# Mutating a nanobody against antibiotic biosynthesis monooxygenase

Target, antibiotic biosynthesis monooxygenase from Pseudomonadota: MEIRQLLALGTTMLAMASAPAFAQDSREPYVRVAEIEIDPGQLESYKAAVNEQIEAAVRLEPGVLALYAVADKENPARILVFEMYADVEAYRAHLETDHFKKYKFTTQDMVKSLKLRDAVPIRLGAKPR

Starting nanobody, numbered sequentially along its chain: QVQLVESGGGLVQAGGSLRLSCAASGFISDILRSGWYRQAPGKQRELVAAISYSGSTKYGDSVKGRFTISRGNAKNTVYLQMNSLSVEDTAVYYCARATEYRRGVVTEEFYKYWGQGTQVTVSS

Folding the sequences together gives this model.
């Protein structure tokens, strides 16, 4: 009895904006998540390389909207990178930059495993800087 | 959906050469590993060649020194150069692409996309 009253008050009273599905193809962000395992003995060298690459990419490439790299607190050799590009073409341009090529060459023997997943945004929120 | 399409197969005399191509329809994210596999009649599918995102290659023992895997500049295309062909190379050749990579592991489990295959026939 009381559970149903709480649920009815909490969730169903908010007006759901029935947003129409907008199928717009132009300028959809291209979003990826990379899961990376690094040799533990190479972790500090990897962090230096990925830090350099991300700094250059954000500064030099208007089409790189976000690159967030984090290490798992309990296993720092496990890295997750959230990547957001203005579109697919911006991602392709990123792969051809000197800073990305340097990163790739520098780190290729540090990587134990890599898994790439394309993602569809639900909501992308960040505070302005 | 991404579809892989092989081309360049056909009939060739022993000692000859063929170049297979594998193109992906639509958008391709970065390729972590590309592979060529083959299956001869009555045999299990076997690895021919694989190339990782870093450019490291692996070859099946029977093709090493004769076959070369490479990538096109646009990364949408992967090639297999096959030289000094013999009748034992007759098979259906499949290309495959992986979105998962583990160093030192070349397993069919990591390949998310597979082509329909192209026939290579080597006559004596």

Every structure and effect on binding here is computed, reflecting a prediction model's assessment of the interface rather than a measurement.

## S29->G and S54->R

The nanobody's S29, in CDR1, grazes target Y30, Y91 and D118, while S54, in CDR2, rests against target Q108. Mutating both is computed to be favorable, and this mutant becomes the working design.

R54 still lies against target Q108, but also hydrogen-bonds to its backbone and forms a salt bridge with target D109. Arginine's reach and positive charge plausibly explain the gain, though G29 may contribute.

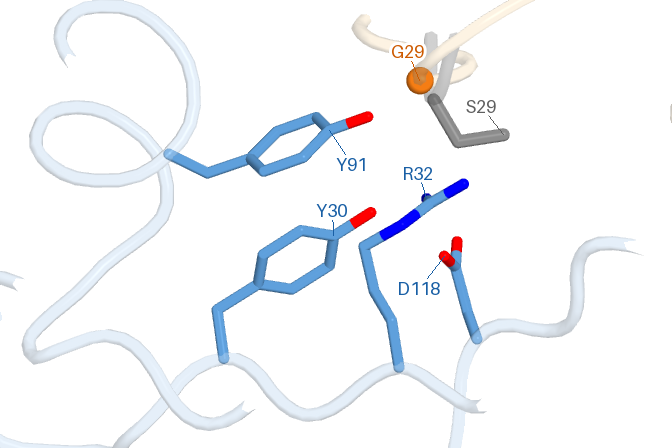
S29->G beside target Y30, R32, Y91 and D118, with the old residue gray, the new orange and the target blue. Each close-up shows one of several predicted models, with close polar atoms joined by dashes; some don't hold up in repeat predictions, and the text doesn't count them.

## F27->L, L32->Y, R54->T and R103->W

In CDR1, F27 sits against target Y30, V88, Y91 and R92, and L32 against target L114 and L116. R54 engages target Q108 and D109, while R103, in CDR3, pairs with target D39 and bonds to the backbone of target V111 and K112.

Predicted binding is much weaker. The model cannot place this mutant reliably, so its contacts offer no explanation.

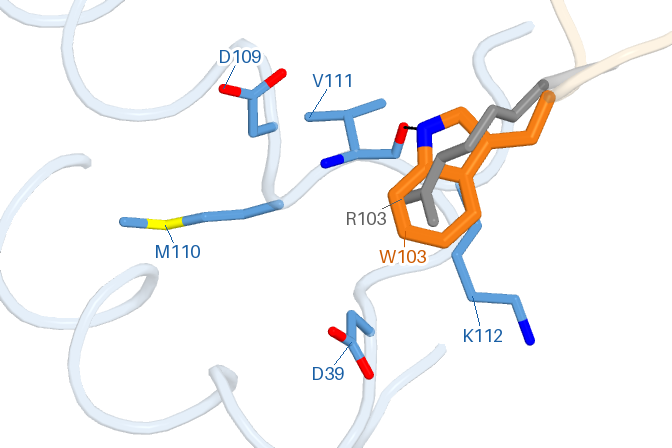
R103->W with target D39, D109, V111 and K112.

## E100->W

The nanobody's E100, in CDR3, lies against target K115. Tryptophan here is predicted to be strongly deleterious.

W100 touches the same lysine, so contacts alone do not explain the drop. An acidic side chain may suit that positive neighbor better than a bulky ring does.

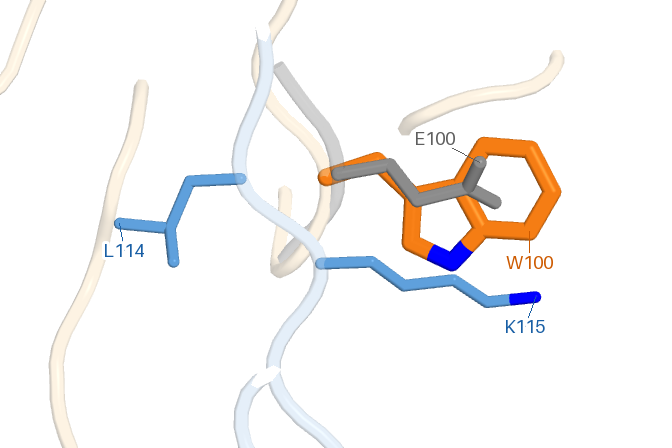
E100->W next to target L114 and K115.

## L32->M and E100->Y

The nanobody's L32 contacts target L114 and L116, and its E100 contacts target K115. This pair of mutations is computed to be highly unfavorable.

Both new residues keep those partners and Y100 adds target L114, but the nanobody's R103 loses its hydrogen bond to target V111. Given the tryptophan result, the ring at 100 is suspect, although methionine cannot be cleared.

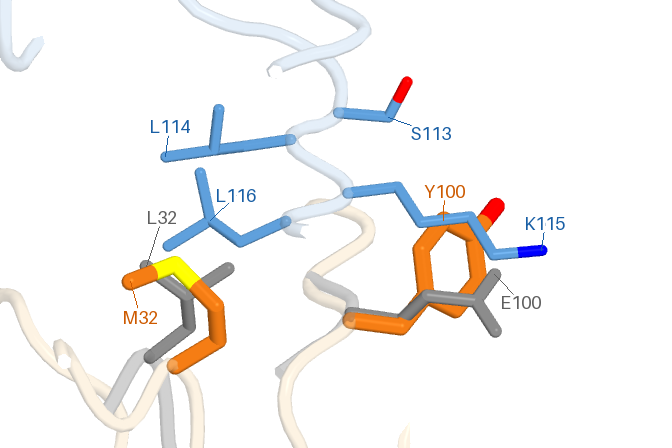
L32->M and E100->Y along target S113 to L116.

## Y101->R

Y101, in CDR3, makes a backbone-to-backbone hydrogen bond with L114 in a target strand. With arginine, predicted binding is far weaker.

That bond survives, but the nanobody shifts on the target. The tyrosine ring may help seat the loop in a way that a flexible, charged side chain cannot.

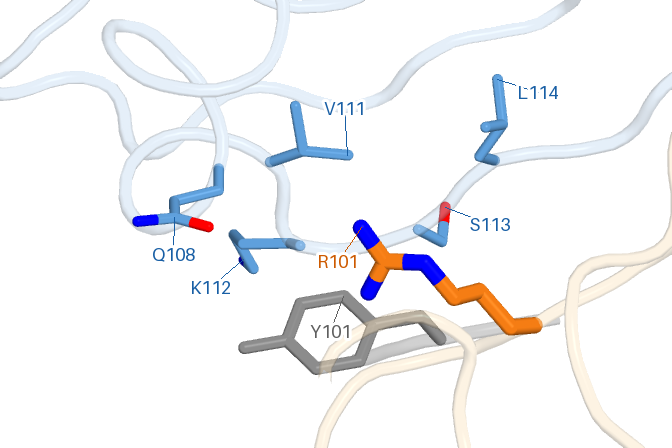
Y101->R near target Q108 and V111 to L114.

## Y53->M, R54->L, R102->G and R103->H

In CDR2, Y53 touches target K104 and L114, and R54 holds target Q108 and D109. In CDR3, R102 leans on target S113, and R103 engages target D39, V111 and K112. The combination is predicted to be severely deleterious.

No dependable binding arrangement emerges. Removing the arginines that face the target's aspartates is a possible cause, as is loosening the loop with glycine.

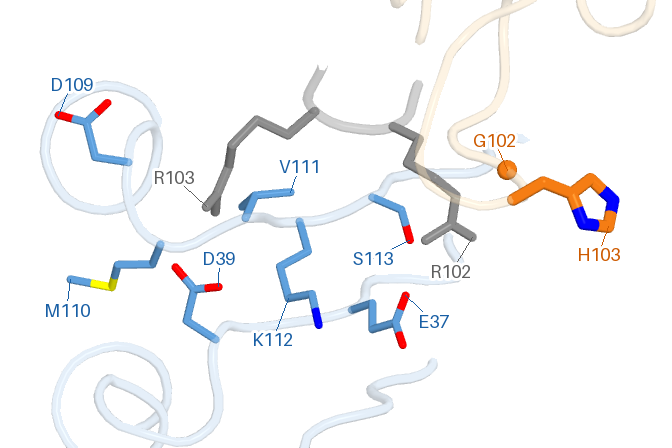
R103->H and R102->G, overlaid on the earlier design's pose, with target E37, D39 and D109 to S113.

## F27->Y, G29->L, R54->N and R103->Y

The nanobody's F27 contacts target Y30, V88, Y91 and R92, and G29 skims the same tyrosines. Its R54 and R103 pair with target D109 and D39, respectively. These mutations are computed to be unfavorable.

The pose moves and both salt bridges disappear. Y27 gains a hydrogen bond to target R92, L29 meets the target tyrosines, and the nanobody's D30 pairs with target R32, but these additions apparently fail to compensate.

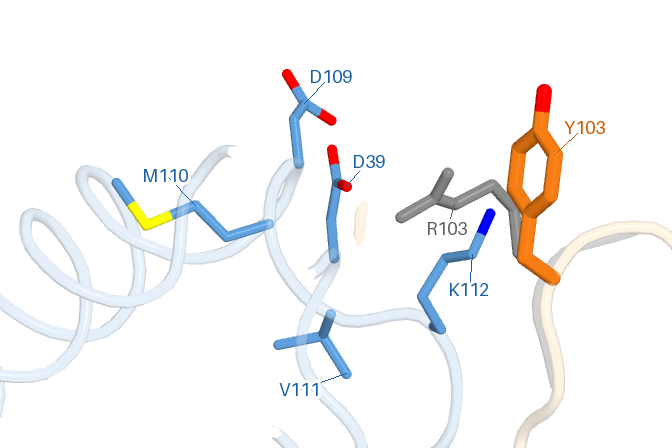
R103->Y among target D39 and D109 to K112.

## Y53->F

This mutation removes the hydroxyl from the nanobody's Y53, which touches target K104 and L114. Predicted binding is stronger, and F53 joins the working design.

The ring now lies against target Q108, and the nanobody's Y101 gains contact with target V111. A less polar ring probably settles more comfortably here.

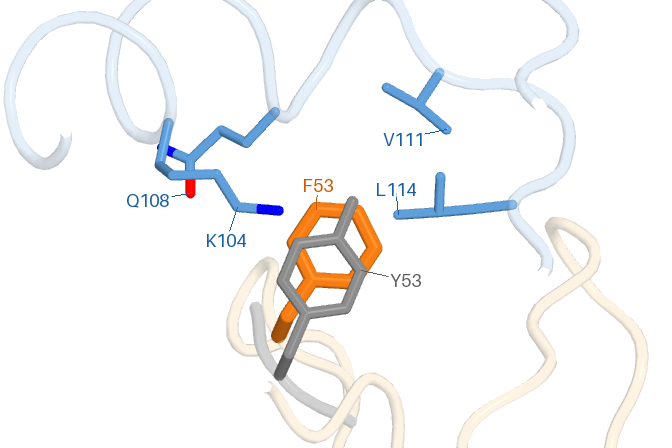
Y53->F with target K104, Q108, V111 and L114.

## G29->S, F53->L, Y101->F and R103->M

The nanobody's G29 brushes target Y91, and F53 touches target Q108. Its Y101 runs along target V111, S113 and L114, while R103 ties into target D39, D109, V111 and K112. The mutant is computed to be very unfavorable.

In a shifted pose, L53 has no stable partner, M103 retains only target K112, and the nanobody's D30 loses a salt bridge with target K104. The lost polar contacts probably matter, but no mutation is isolated.

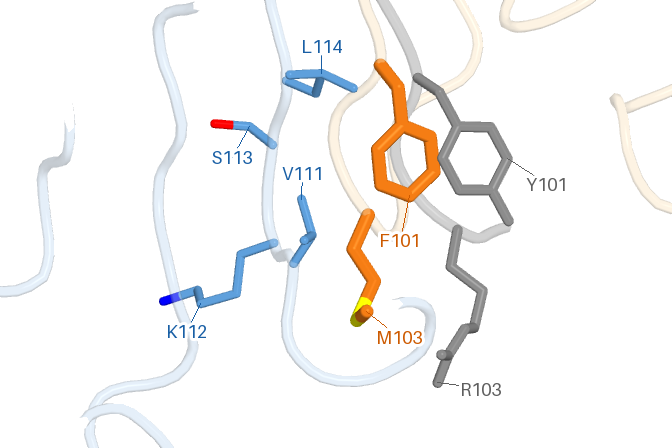
Y101->F and R103->M beside target V111 to L114, with the old binder overlaid on the new pose.

## Y101->D

The nanobody's Y101 rests on target V111 and S113 and bonds to the backbone of target L114. Aspartate is predicted to be strongly deleterious.

D101 keeps the backbone bond but loses the packing, and contacts rearrange in CDR1 and CDR2. Since either charge fares badly here, the position seems to prefer a large, neutral side chain.

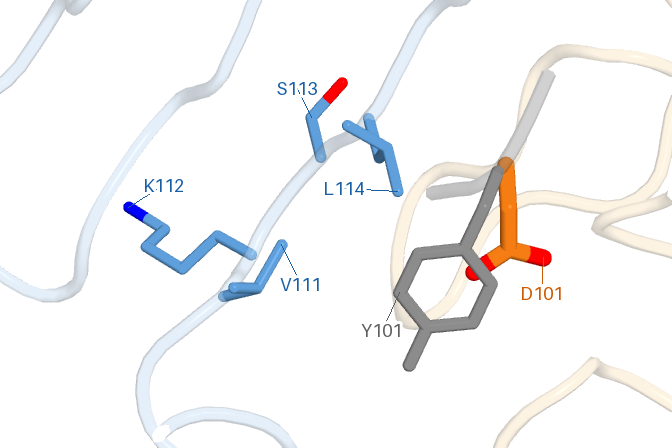
Y101->D along target V111 to L114.

## D30->N and L32->I

D30, in CDR1, forms a salt bridge with target K104, bonds through its backbone to target Y91 and touches target L116. The nanobody's L32 meets target L114 and L116. Predicted binding is weaker after these conservative mutations.

I32 keeps both partners, whereas N30 keeps only target L116. Losing the negative charge is the likelier cause, though isoleucine's branching could also matter.

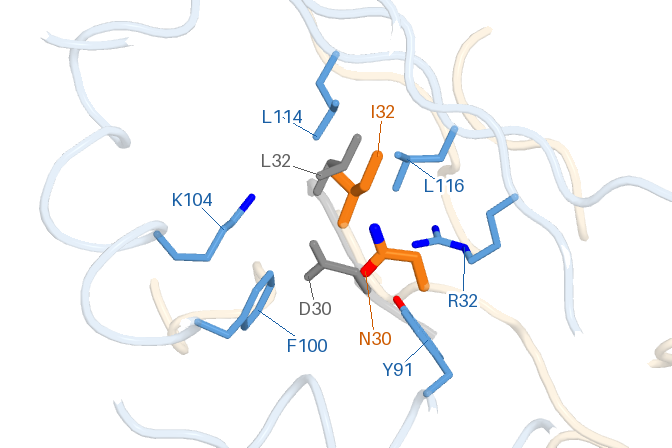
D30->N and L32->I with target Y91, K104, L114 and L116.

## I31->V, R33->L, T99->L and Y111->F

The nanobody's I31 and R33, in CDR1, and Y111, in CDR3, make no lasting contact with the target. Its T99 pairs backbone to backbone with target L116. Together the mutations are predicted to be beneficial, and all four enter the working design.

L99 preserves the backbone bond, and the other three still lack steady partners. Nearby, the nanobody's D30 trades its bond to target Y91 for contact with target L95, and F53 gains target K104. The benefit may come indirectly from loop shape, and cannot be assigned to one mutation.

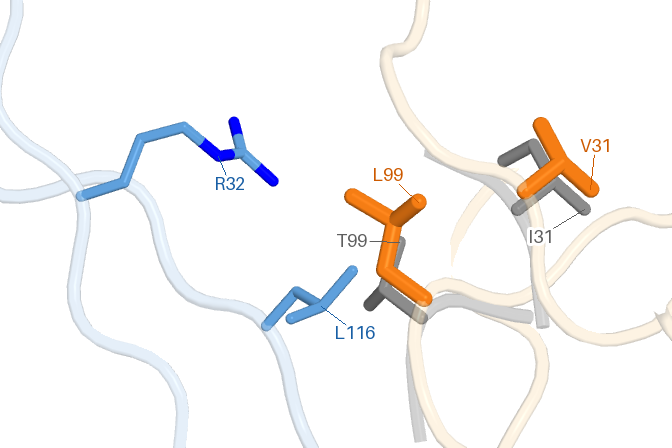
T99->L and I31->V near target R32 and L116.

## G29->L

The nanobody's G29 makes only glancing contact with target Y91 and L95. Leucine is computed to be unfavorable.

L29 merely brushes target L95, while the pose shifts and the nanobody's F27 loses target Y91, R92 and L95. Bulk at 29 appears to displace a more useful neighbor.

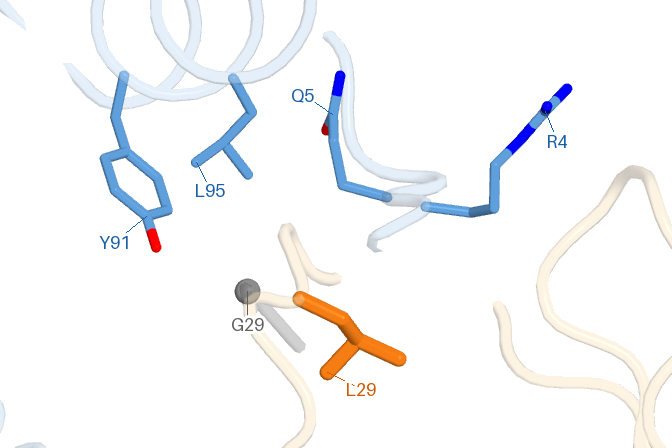
G29->L with target R4, Q5, Y91 and L95.

## D30->N, R54->N, L99->T and R103->I

The nanobody's D30, R54 and R103 form salt bridges with target K104, D109 and D39, respectively, and its L99 bonds to target L116. Predicted binding is much weaker for this mutant.

T99 keeps the backbone bond, but those salt bridges vanish, as do the bonds from position 103 to target D109 and V111. Lost charge pairing is the likely explanation.

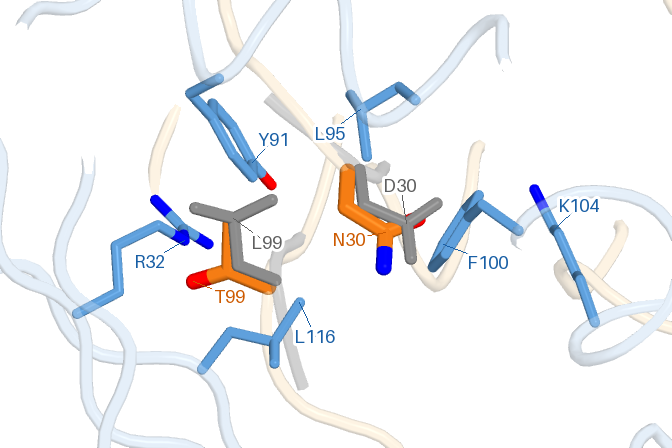
D30->N and L99->T near target Y91, L95, K104 and L116.

## D30->P, E100->D, Y101->G and R103->S

The nanobody's D30 contacts target L95, K104 and L116. In CDR3, E100 meets target K115, Y101 meets target V111 and L114, and R103 reaches target D39, D109, V111 and K112. The set is predicted to be highly deleterious.

The model finds no trustworthy placement. Shortening so much of CDR3's contact surface may undo its fit, and proline may distort CDR1.

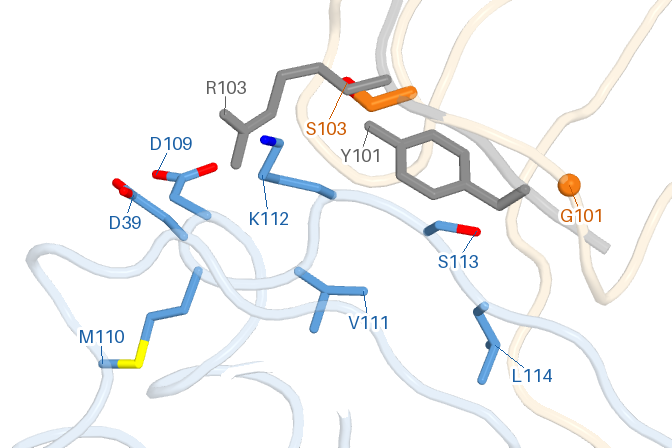
R103->S and Y101->G with target D39 and D109 to L114.

## D30->T and L99->R

The nanobody's D30 pairs with target K104 and touches target L95 and L116, while its L99 bonds to the backbone of target L116. This mutant is computed to be unfavorable.

R99 gains a salt bridge with target D118 but approaches the similarly charged target R32. T30 hydrogen-bonds to target Y91 yet loses the lysine, and the nanobody's F53 loses its packing. Together these costs seem to outweigh the new bonds.

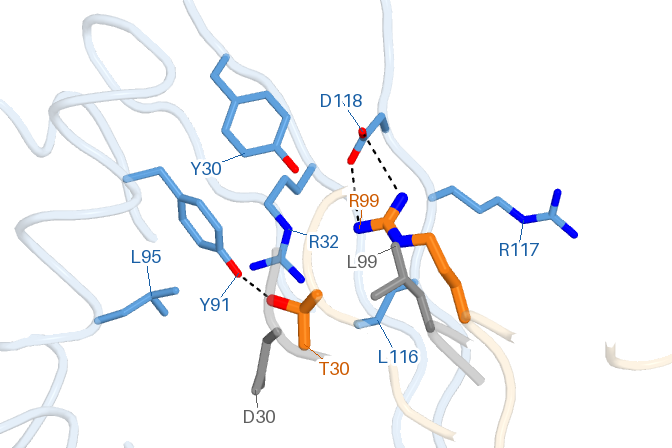
L99->R and D30->T among target R32, Y91, L116 and D118.

## L32->I and R103->I

The nanobody's L32 sits on target L114 and L116. Its R103 pairs with target D39 and bonds to the backbone of target D109, V111 and K112. With both isoleucines, predicted binding is far weaker.

I32 retains its partners, but I103 keeps only target K112. The missing charged tip of arginine probably accounts for much of the loss, although L32->I is never tested alone.

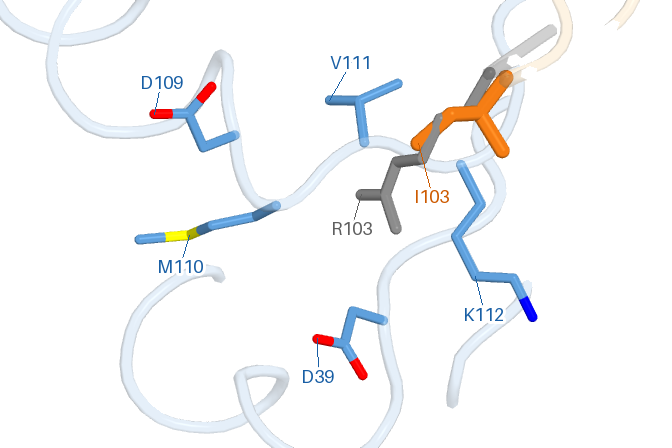
R103->I beside target D39 and D109 to K112.

## The final design and what this target wants

The best design carries S29->G, I31->V, R33->L, Y53->F, S54->R, T99->L and Y111->F. Its interface is modelled with confidence, and its predicted binding is much stronger than the starting nanobody's.

Final sequence: QVQLVESGGGLVQAGGSLRLSCAASGFIGDVLLSGWYRQAPGKQRELVAAISFRGSTKYGDSVKGRFTISRGNAKNTVYLQMNSLSVEDTAVYYCARALEYRRGVVTEEFFKYWGQGTQVTVSS

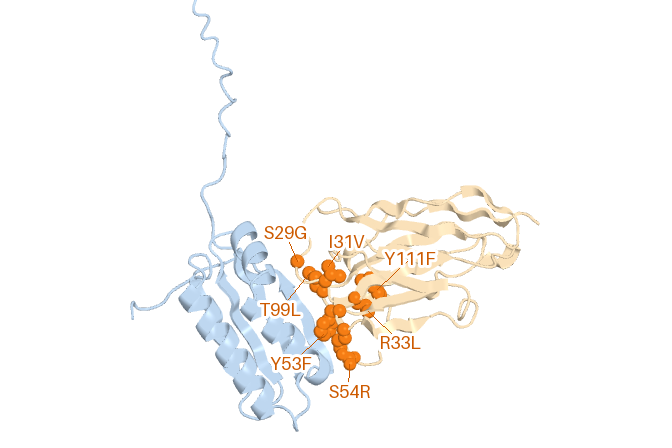
The final complex, with the target pale blue, the nanobody pale orange and side chains that differ from the start as orange spheres.

The predictions favor a CDR3 whose backbone at 99, 101 and 103 pairs with the target strand from K112 to L116. Those bonds persist in several poor mutants, so side chains matter too: glutamate at 100 beside target K115, tyrosine at 101 against target V111, and arginine at 103 reaching target D39. Every mutant lacking R103 fares worse, though each also carries other mutations.

In CDR1 and CDR2, the predictions favor complementary charges, with D30 facing target K104 and R54 facing target D109. Nonpolar side chains complete the interface: F27 on the target helix from V88 to L95, L32 on target L114 and L116, and phenylalanine rather than tyrosine at 53.

The same predictions argue against bulk at nanobody position 29, aromatic rings at 100, charge at 101, and giving up the salt bridges at 30, 54 and 103.